A binder for this bacterial toxin, a member of the RelE/ParE family from type II toxin-antitoxin systems, had to settle on a largely polar, positively charged surface. Lysines and arginines lay among threonines, tyrosines and a proline, spread over a helical stretch and nearby loops. Such groups are comfortable in water, so covering them has a cost that packing and well-placed polar partners must repay. All structures and outcomes described here were computed, and none was measured.

The target sequence: MPETTIHFFREDDGTVPFNEWLEELAQQNPKVRNKCLTYLRHLQREGHELRRPTADLLRDGIYELRPSYQGVNYRILYGFAGQGLVVVSHGITKEKRVPPAEIENAVARLAAYRKDPKRHSYPMDVLDE

The starting minibinder, 63 residues long: MREFARELYGELTDKEKAKFKRFMEKRGFDMDTLDEALADERDVELFLVFLEEFKEILREENN

The two are predicted to dock like this:
């Protein structure tokens, strides 16, 4: 019953790719950002239980969360980094398929997170204020 | 699944519908019409989840 903890990956220079992507979406339409956060709260609640159509496994331990808004499909790439812990690598706007390079980037970010979680974490709860 | 969502939403009073609309708009739904809110199957699933959460909030406020 405990909620899954969600961290966003943070780069060595302190930037958080997922936050930058959300800001780009919000500049176009704040509701898109809010929809993505709503899907993340659902993932926070469901953890490993989340399934199609809202989430699916891609490969190499990387999952996709599948928000949409007004016919546009988004993907949030994430993986599990321990008991009750999700790490979000980044988001993309999807047209046909998730490019393999994006999956490889997410794999690398999850691996970097596991080696030094304190260095590479940005807790999602910081956004709640 | 959409029809069930419409039924449950229809059980709300007009005041409760107005509150639920604001609740969902903060979560990124277009609540201009119910058809827009339920257009995507993924959104129908979330609509039902958040409707149950909203009803729980209402129970706590009325106690």

Each mutant was made from the best design so far and compared with it.

## Mutant 1: K26S and F29Q

For the K26S and F29Q mutant, the predicted strength of binding shrank sharply. The binder's K26, in helix 2, had only grazed the target's N34, while F29, in the following loop, had rested against the target's K35. An aromatic ring can lie along the hydrocarbon stem of a lysine, and polar glutamine probably made a poor substitute. The mutant could not be placed reliably, however, and the two effects could not be separated. Neither mutation was kept.

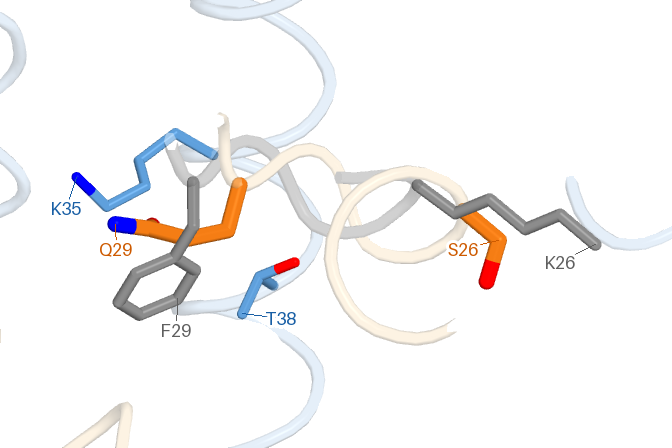
F29Q and K26S laid onto the earlier pose near target K35 and T38, with old side chains gray, new ones orange and target residues blue. Here and below, any dashes link polar atoms that lie close in one sampled model; the text counts only contacts that most of the models share.

## Mutant 2: F29M and R42Y

With F29M and R42Y, the modelled interaction was undermined. Methionine replaced the ring beside the target's K35 with a flexible chain. The binder's R42, in helix 4, had lain against the target's Y39, P53, T54 and R66, and a rigid tyrosine may have fitted that space badly. No dependable arrangement emerged to show which mutation mattered, and both were dropped.

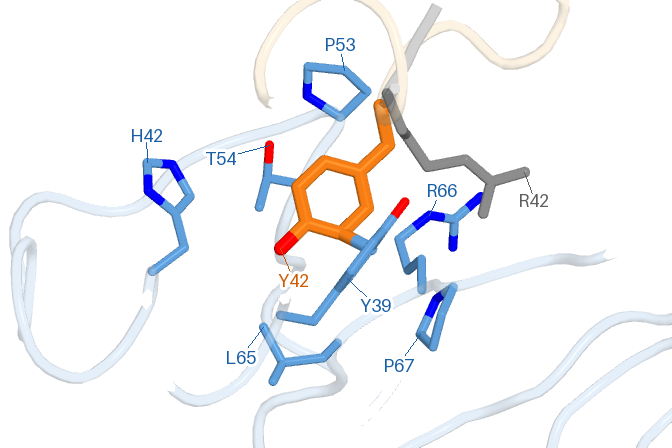
R42Y among target residues including Y39, P53, T54 and R66.

## Mutant 3: G28E

G28E weakened predicted binding. This binder loop glycine had only brushed the target's K31, N34, K35 and Y69. A glutamate near lysines might seem attractive, but glycine also permits backbone angles that other residues resist, so the loop may have needed its flexibility or its small size. The mutant's position on the target was uncertain, and G28 stayed.

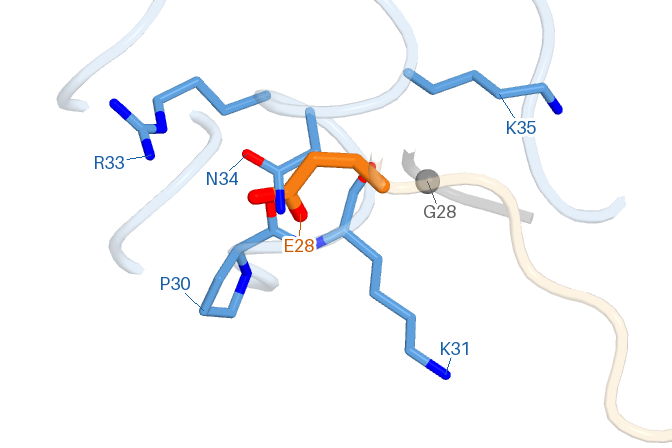
G28E laid onto the earlier pose, near target K31, N34 and K35.

## Mutant 4: R27K and F29V

For the mutant carrying R27K and F29V, computed binding strength fell steeply. The binder's R27, in helix 2, had leaned on the target's T38 and made a backbone hydrogen bond to it. Lysine preserved the charge there, whereas valine at 29 offered much less reach toward the target's K35. Valine was chemically the larger change, but the pairing left the cause open, and no convincing complex was found. The starting design remained the best so far.

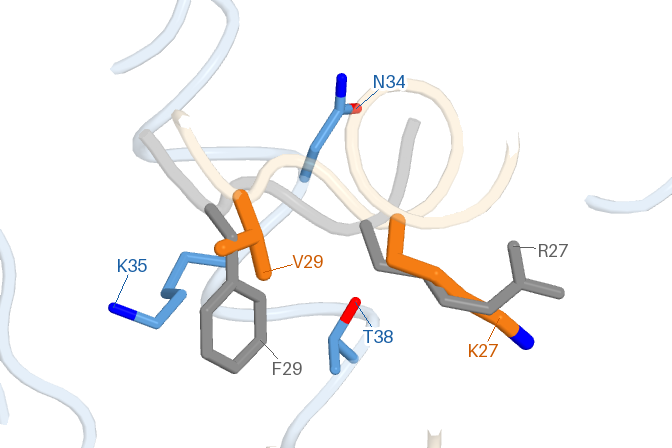
R27K and F29V laid onto the earlier pose, with target N34, K35 and T38.

## Mutant 5: R42A

Due to R42A, the predicted interaction was reinforced. The binder's arginine had hydrogen-bonded to the target's N73 and to the backbone of its R66, but had also held a positive charge close to the target's R66 and R75. Alanine gave up those bonds and still nestled against the target's Y39, P53 and T54. Relief from charge repulsion probably outweighed the loss, a reminder that a side chain with many contacts can still be a burden. R42A was carried forward.

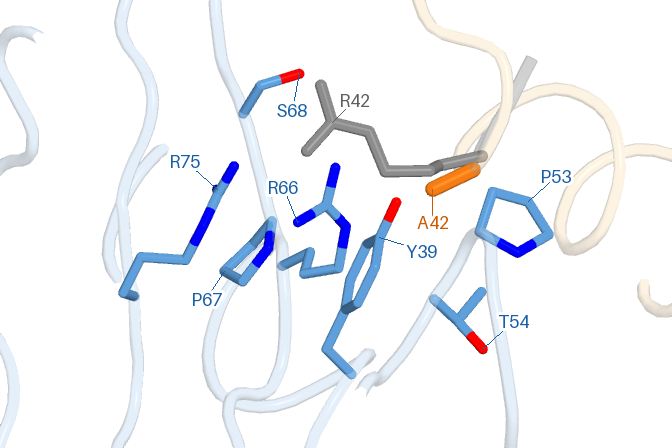
R42A with target Y39, P53, T54, R66 and R75.

## Mutant 6: E45N

E45N weakened binding in the prediction. The binder's E45, in helix 4, had made only glancing contact with the target's H42, R52, P53 and T54. Asparagine met P53 more closely and hydrogen-bonded to T54. Elsewhere, the binder's E53 gained a salt bridge to the target's R45, while A42 lost its packing against the target's T54. These contacts did not readily explain the decline, though removing a negative charge beside a basic surface may have contributed. E45 was retained.

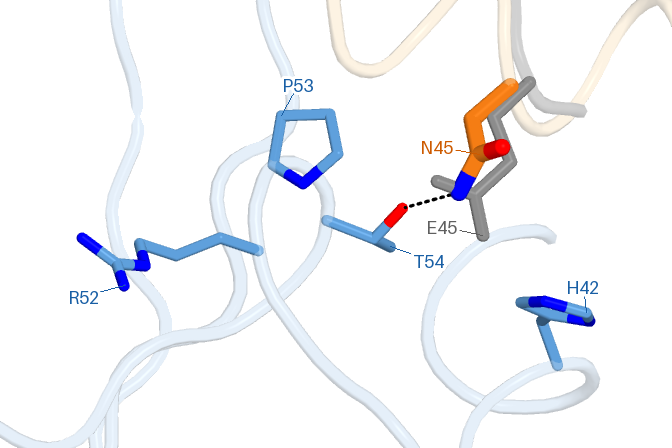
E45N beside target H42, R52, P53 and T54.

## Mutant 7: R27Y

For the R27Y mutant, the expected strength of binding shrank. Tyrosine kept both the backbone hydrogen bond to the target's T38 and the packing against it, so the contacts offered no explanation. A bulky, stiff ring may have been harder to accommodate at this point in helix 2. The mutation was set aside.

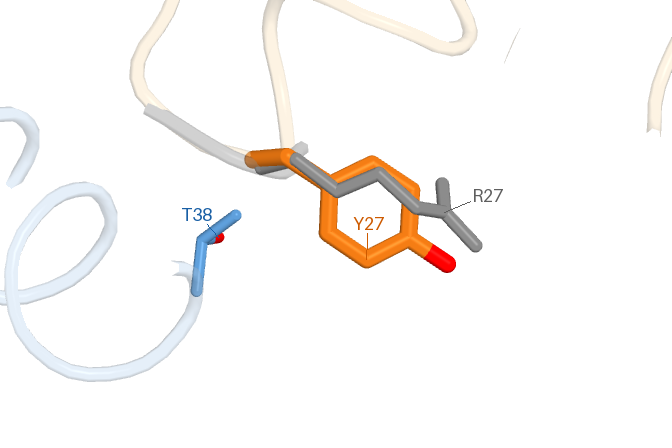
R27Y next to target T38.

## Mutant 8: D43W

Due to D43W, the modelled interaction was severely undermined. The binder's D43, in helix 4, had formed a salt bridge with the target's K35 and hydrogen bonds to its Y39 through both side chain and backbone. A small carboxylate suits a lysine and a tyrosine hydroxyl well. Tryptophan removed the charge and added considerable bulk, either of which could explain why the mutant found no settled place on the target. D43 stayed.

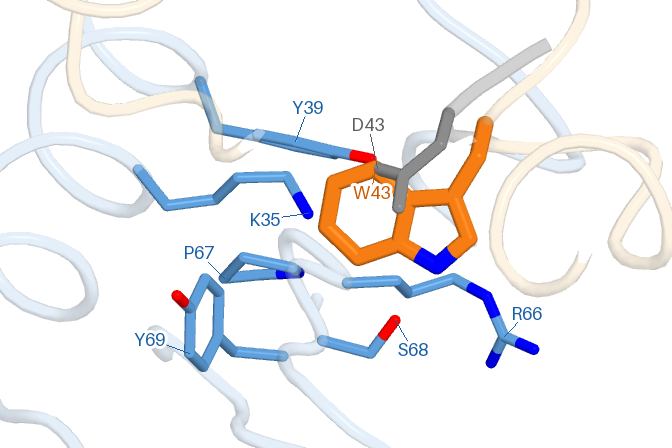
D43W laid onto the earlier pose, among target K35, Y39, R66 and Y69.

## Mutant 9: L46G

L46G greatly weakened predicted binding. The binder's L46, a turn along helix 4 from D43, had pressed against the rings of the target's Y39 and H42. Glycine left nothing to cover them and also tends to destabilize helices, so lost packing and a looser helix were both plausible causes. The complex could not be modelled with confidence, and the mutation was discarded.

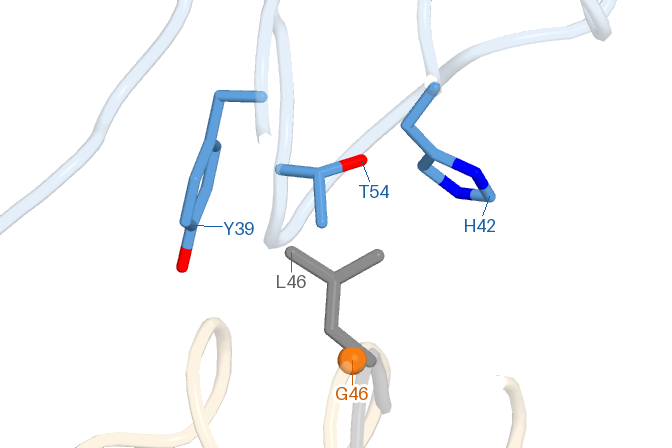
L46G laid onto the earlier pose, facing target Y39, H42 and T54.

## Mutant 10: L46Q

For the L46Q mutant, computed binding strength dropped a long way, again without a trustworthy placement. Glutamine is close to leucine in size and sits comfortably in helices, but it ends in a polar amide. Taken with the glycine result, this suggested that the target's Y39 and H42 needed a nonpolar partner, beyond an intact helix. Leucine was kept.

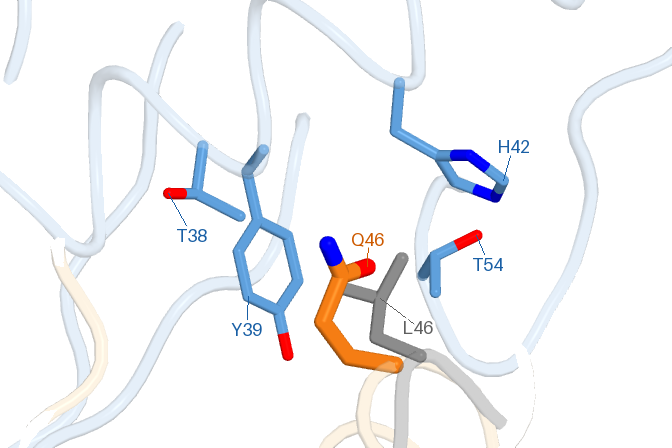
L46Q laid onto the earlier pose, with target T38, Y39, H42 and T54.

## Mutant 11: R27D

With R27D, the predicted interaction was badly undermined. Aspartate replaced the long side chain that had rested on the target's T38 with a short one of opposite charge, and no clear binding arrangement remained. It is also a poor helix former whose carboxylate sits close to the main chain, so it may have disturbed the backbone hydrogen bond to T38. The mutation was not adopted.

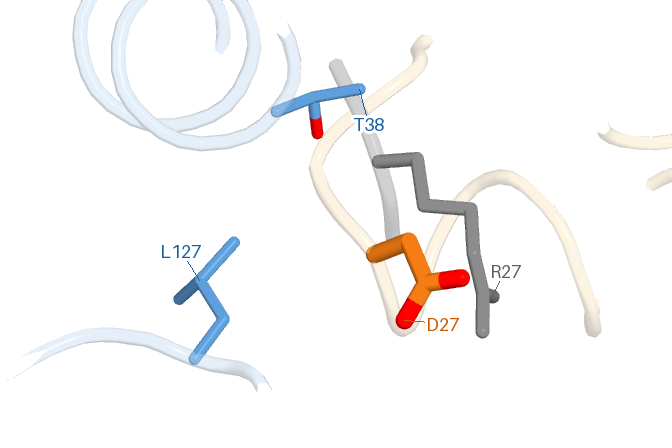
R27D laid onto the earlier pose, near target T38 and L127.

## Mutant 12: F29E

F29E sharply weakened modelled binding. Glutamate could in principle have paired with the charged tip of the target's K35, yet the mutant had no well-defined position on the target. Because F29 was changed alone, the loss could be traced to this loop position. The ring's broad nonpolar face was apparently worth more than a possible salt bridge, and F29 stayed.

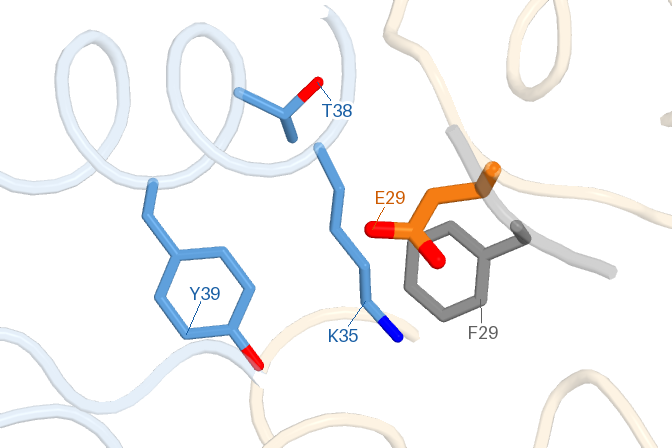
F29E with target K35, T38 and Y39.

## Mutant 13: F29I

For the F29I mutant, the predicted strength of binding shrank greatly. Isoleucine made no lasting contact with K35 or any other target residue. The binder's D30 gained a salt bridge to the target's K31 but lost its hydrogen bond to the target's Q70, and R27 no longer rested on the target's T38. Hydrophobic character alone therefore seemed insufficient, and the loop probably depended on the reach and flat shape of phenylalanine. The R42A design remained the best so far.

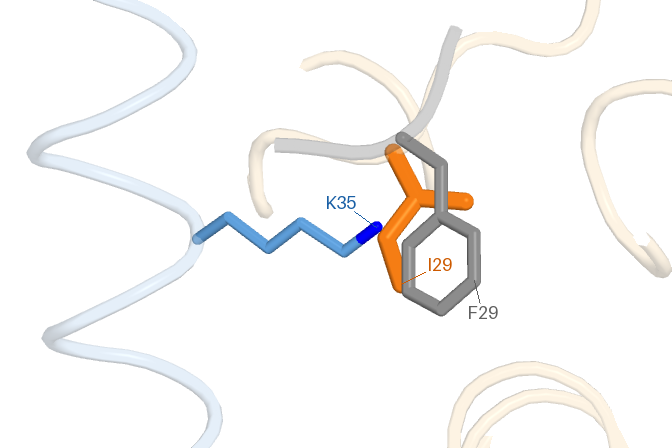
F29I beside target K35.

## Mutant 14: E41P

Due to E41P, the computed interaction was reinforced. Glutamate and proline both lay against the target's P53, so no new partner accounted for the gain. Position 41 sat at the start of the binder's helix 4, where proline is often favorable because the backbone needs no amide hydrogen there to form the helix. Its ring may have steadied that turn and given P53 a less polar neighbor. E41P was carried forward with R42A.

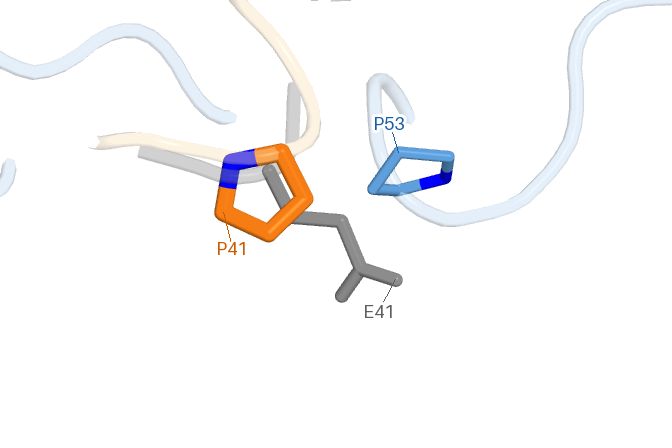
E41P next to target P53.

## Mutant 15: R27V

R27V had essentially no effect on predicted binding. Valine lost the packing against the target's T38 but preserved the backbone hydrogen bond, and the binder's E25 gained a salt bridge to the target's K31, perhaps in compensation. A positive charge at 27 thus appeared dispensable, although the tyrosine and aspartate mutants had shown that the side chain still mattered. The best design so far kept its arginine.

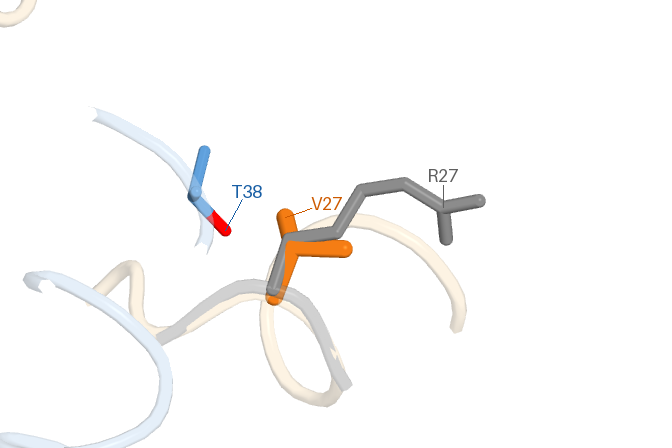
R27V beside target T38.

## Mutant 16: F50L

For the F50L mutant, the expected strength of binding grew. The binder's F50, in helix 4, had sat against the target's T38, which leucine only skimmed. The binder's D30 also lost its packing against the target's Y69 and its hydrogen bond to Q70. These losses did not explain the improvement; possibly a smaller, more adaptable nonpolar side chain let the helix settle more easily. F50L was carried forward.

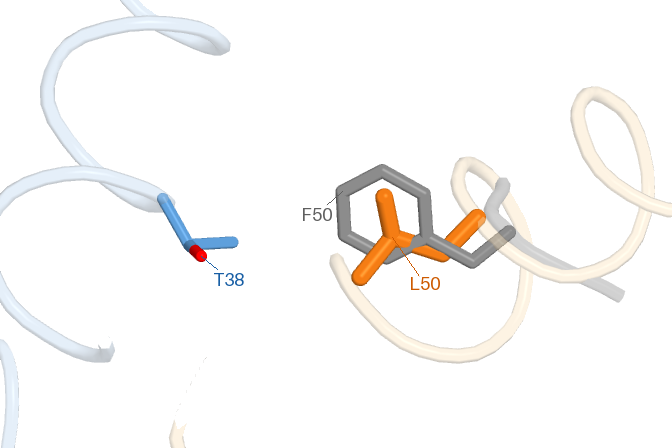
F50L near target T38.

## Mutant 17: K19R and E53I

With K19R and E53I together, the predicted interaction was reinforced. Position 19, in the binder's helix 2, had no consistent contact with the target as either lysine or arginine. In helix 4, E53 had formed a salt bridge with the target's R45, whereas I53 lay against the target's E129. Exposed salt bridges often contribute little, and isoleucine may have added packing while removing an acid from the neighborhood of E129. Neither mutation was tried alone, so the gain belonged to the pair, and both were kept.

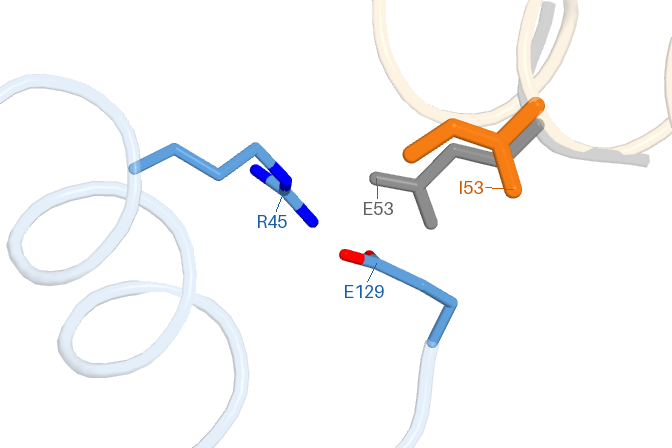
E53I with target R45 and E129.

## Mutant 18: L46I

L46I left modelled binding about the same. In the best design so far, L46 touched the target's T38, Y39 and H42; isoleucine kept Y39 and H42 and exchanged T38 for T54. The binder's V49 gained contact with the target's R45, while E45 lost a hydrogen bond that it had by then formed to the target's T54. Unlike glycine and glutamine, isoleucine preserved nonpolar bulk, which supported that as the requirement here. Leucine stayed.

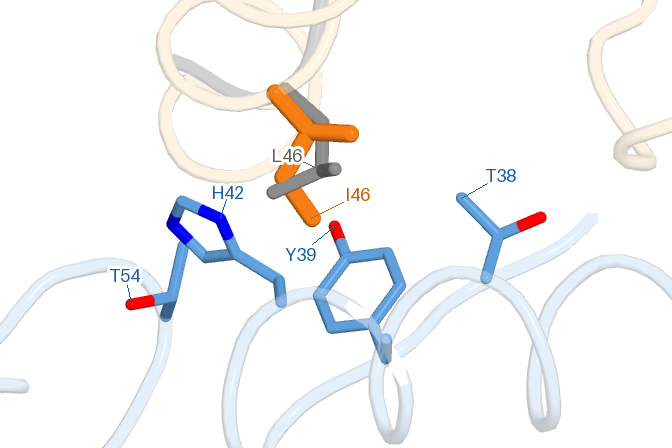
L46I among target T38, Y39, H42 and T54.

## Mutant 19: D30S and V49E

For the D30S and V49E mutant, predicted binding strength declined. In the best design so far, the binder's loop residue D30 formed a salt bridge with the target's K31, hydrogen-bonded to its Y69 and Q70, and rested on Y69. Serine held none of these. In helix 4, V49 had lightly touched the target's H42 and R45, but E49 lay against the target's K35 and T38, with a salt bridge to the former and a hydrogen bond to the latter. The binder had adopted a different pose, which either the lost loop contacts or the new charge could have encouraged. Neither mutation was kept.

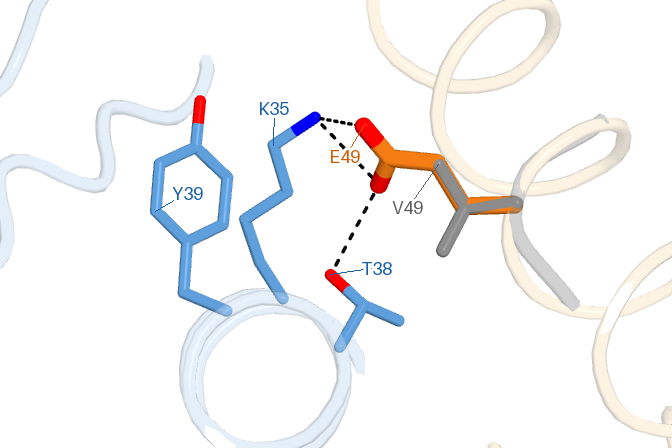
V49E with the old binder laid onto the new pose, near target K35, T38 and Y39.

## The resulting design

The best design overall was mutant 17, which carried K19R, E41P, R42A, F50L and E53I. Its predicted binding was far better than that of the start, and its interface was modelled with confidence.

Its sequence: MREFARELYGELTDKEKARFKRFMEKRGFDMDTLDEALADPADVELFLVLLEIFKEILREENN

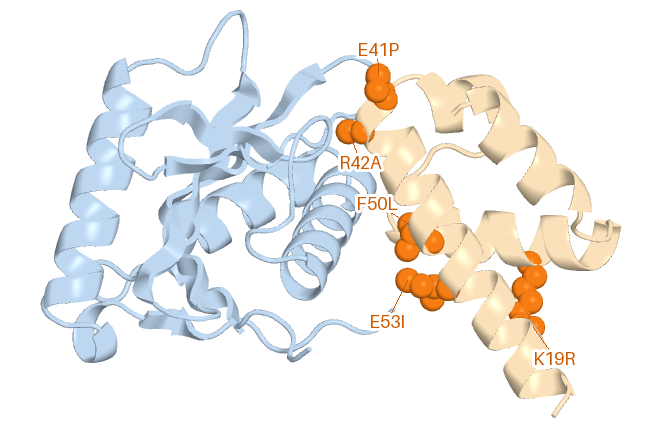
The whole final complex, with the target pale blue, the binder pale orange and side chains that differ from the start as orange spheres.

## What the target asked of a binder

The predictions favored an interface carried by the binder's F29, D43 and L46. These supplied an aromatic ring against the target's K35, a small acid linking K35 and Y39, and a branched nonpolar side chain, leucine or isoleucine, over Y39 and H42. Near the target's P53, they favored proline at binder position 41 and alanine at 42. They also preferred glycine at 28, glutamate over asparagine at 45, and leucine over phenylalanine at 50. Binder position 27 accepted arginine or valine, each with a backbone hydrogen bond to the target's T38. Support for the binder's D30 and V49, and for its R19 and I53, came only from paired mutations.

The predictions argued against replacing the binder's ring at 29, even with isoleucine, and against tyrosine or aspartate at 27, tryptophan at 43, and glycine or glutamine at 46. They also disfavored an arginine at 42, close to the target's own arginines. Yet adding acids at 27, 28 or 29 lowered predicted binding despite the basic surface. Negative charge seemed to suit this target where it had a well-placed partner and left the nonpolar packing intact.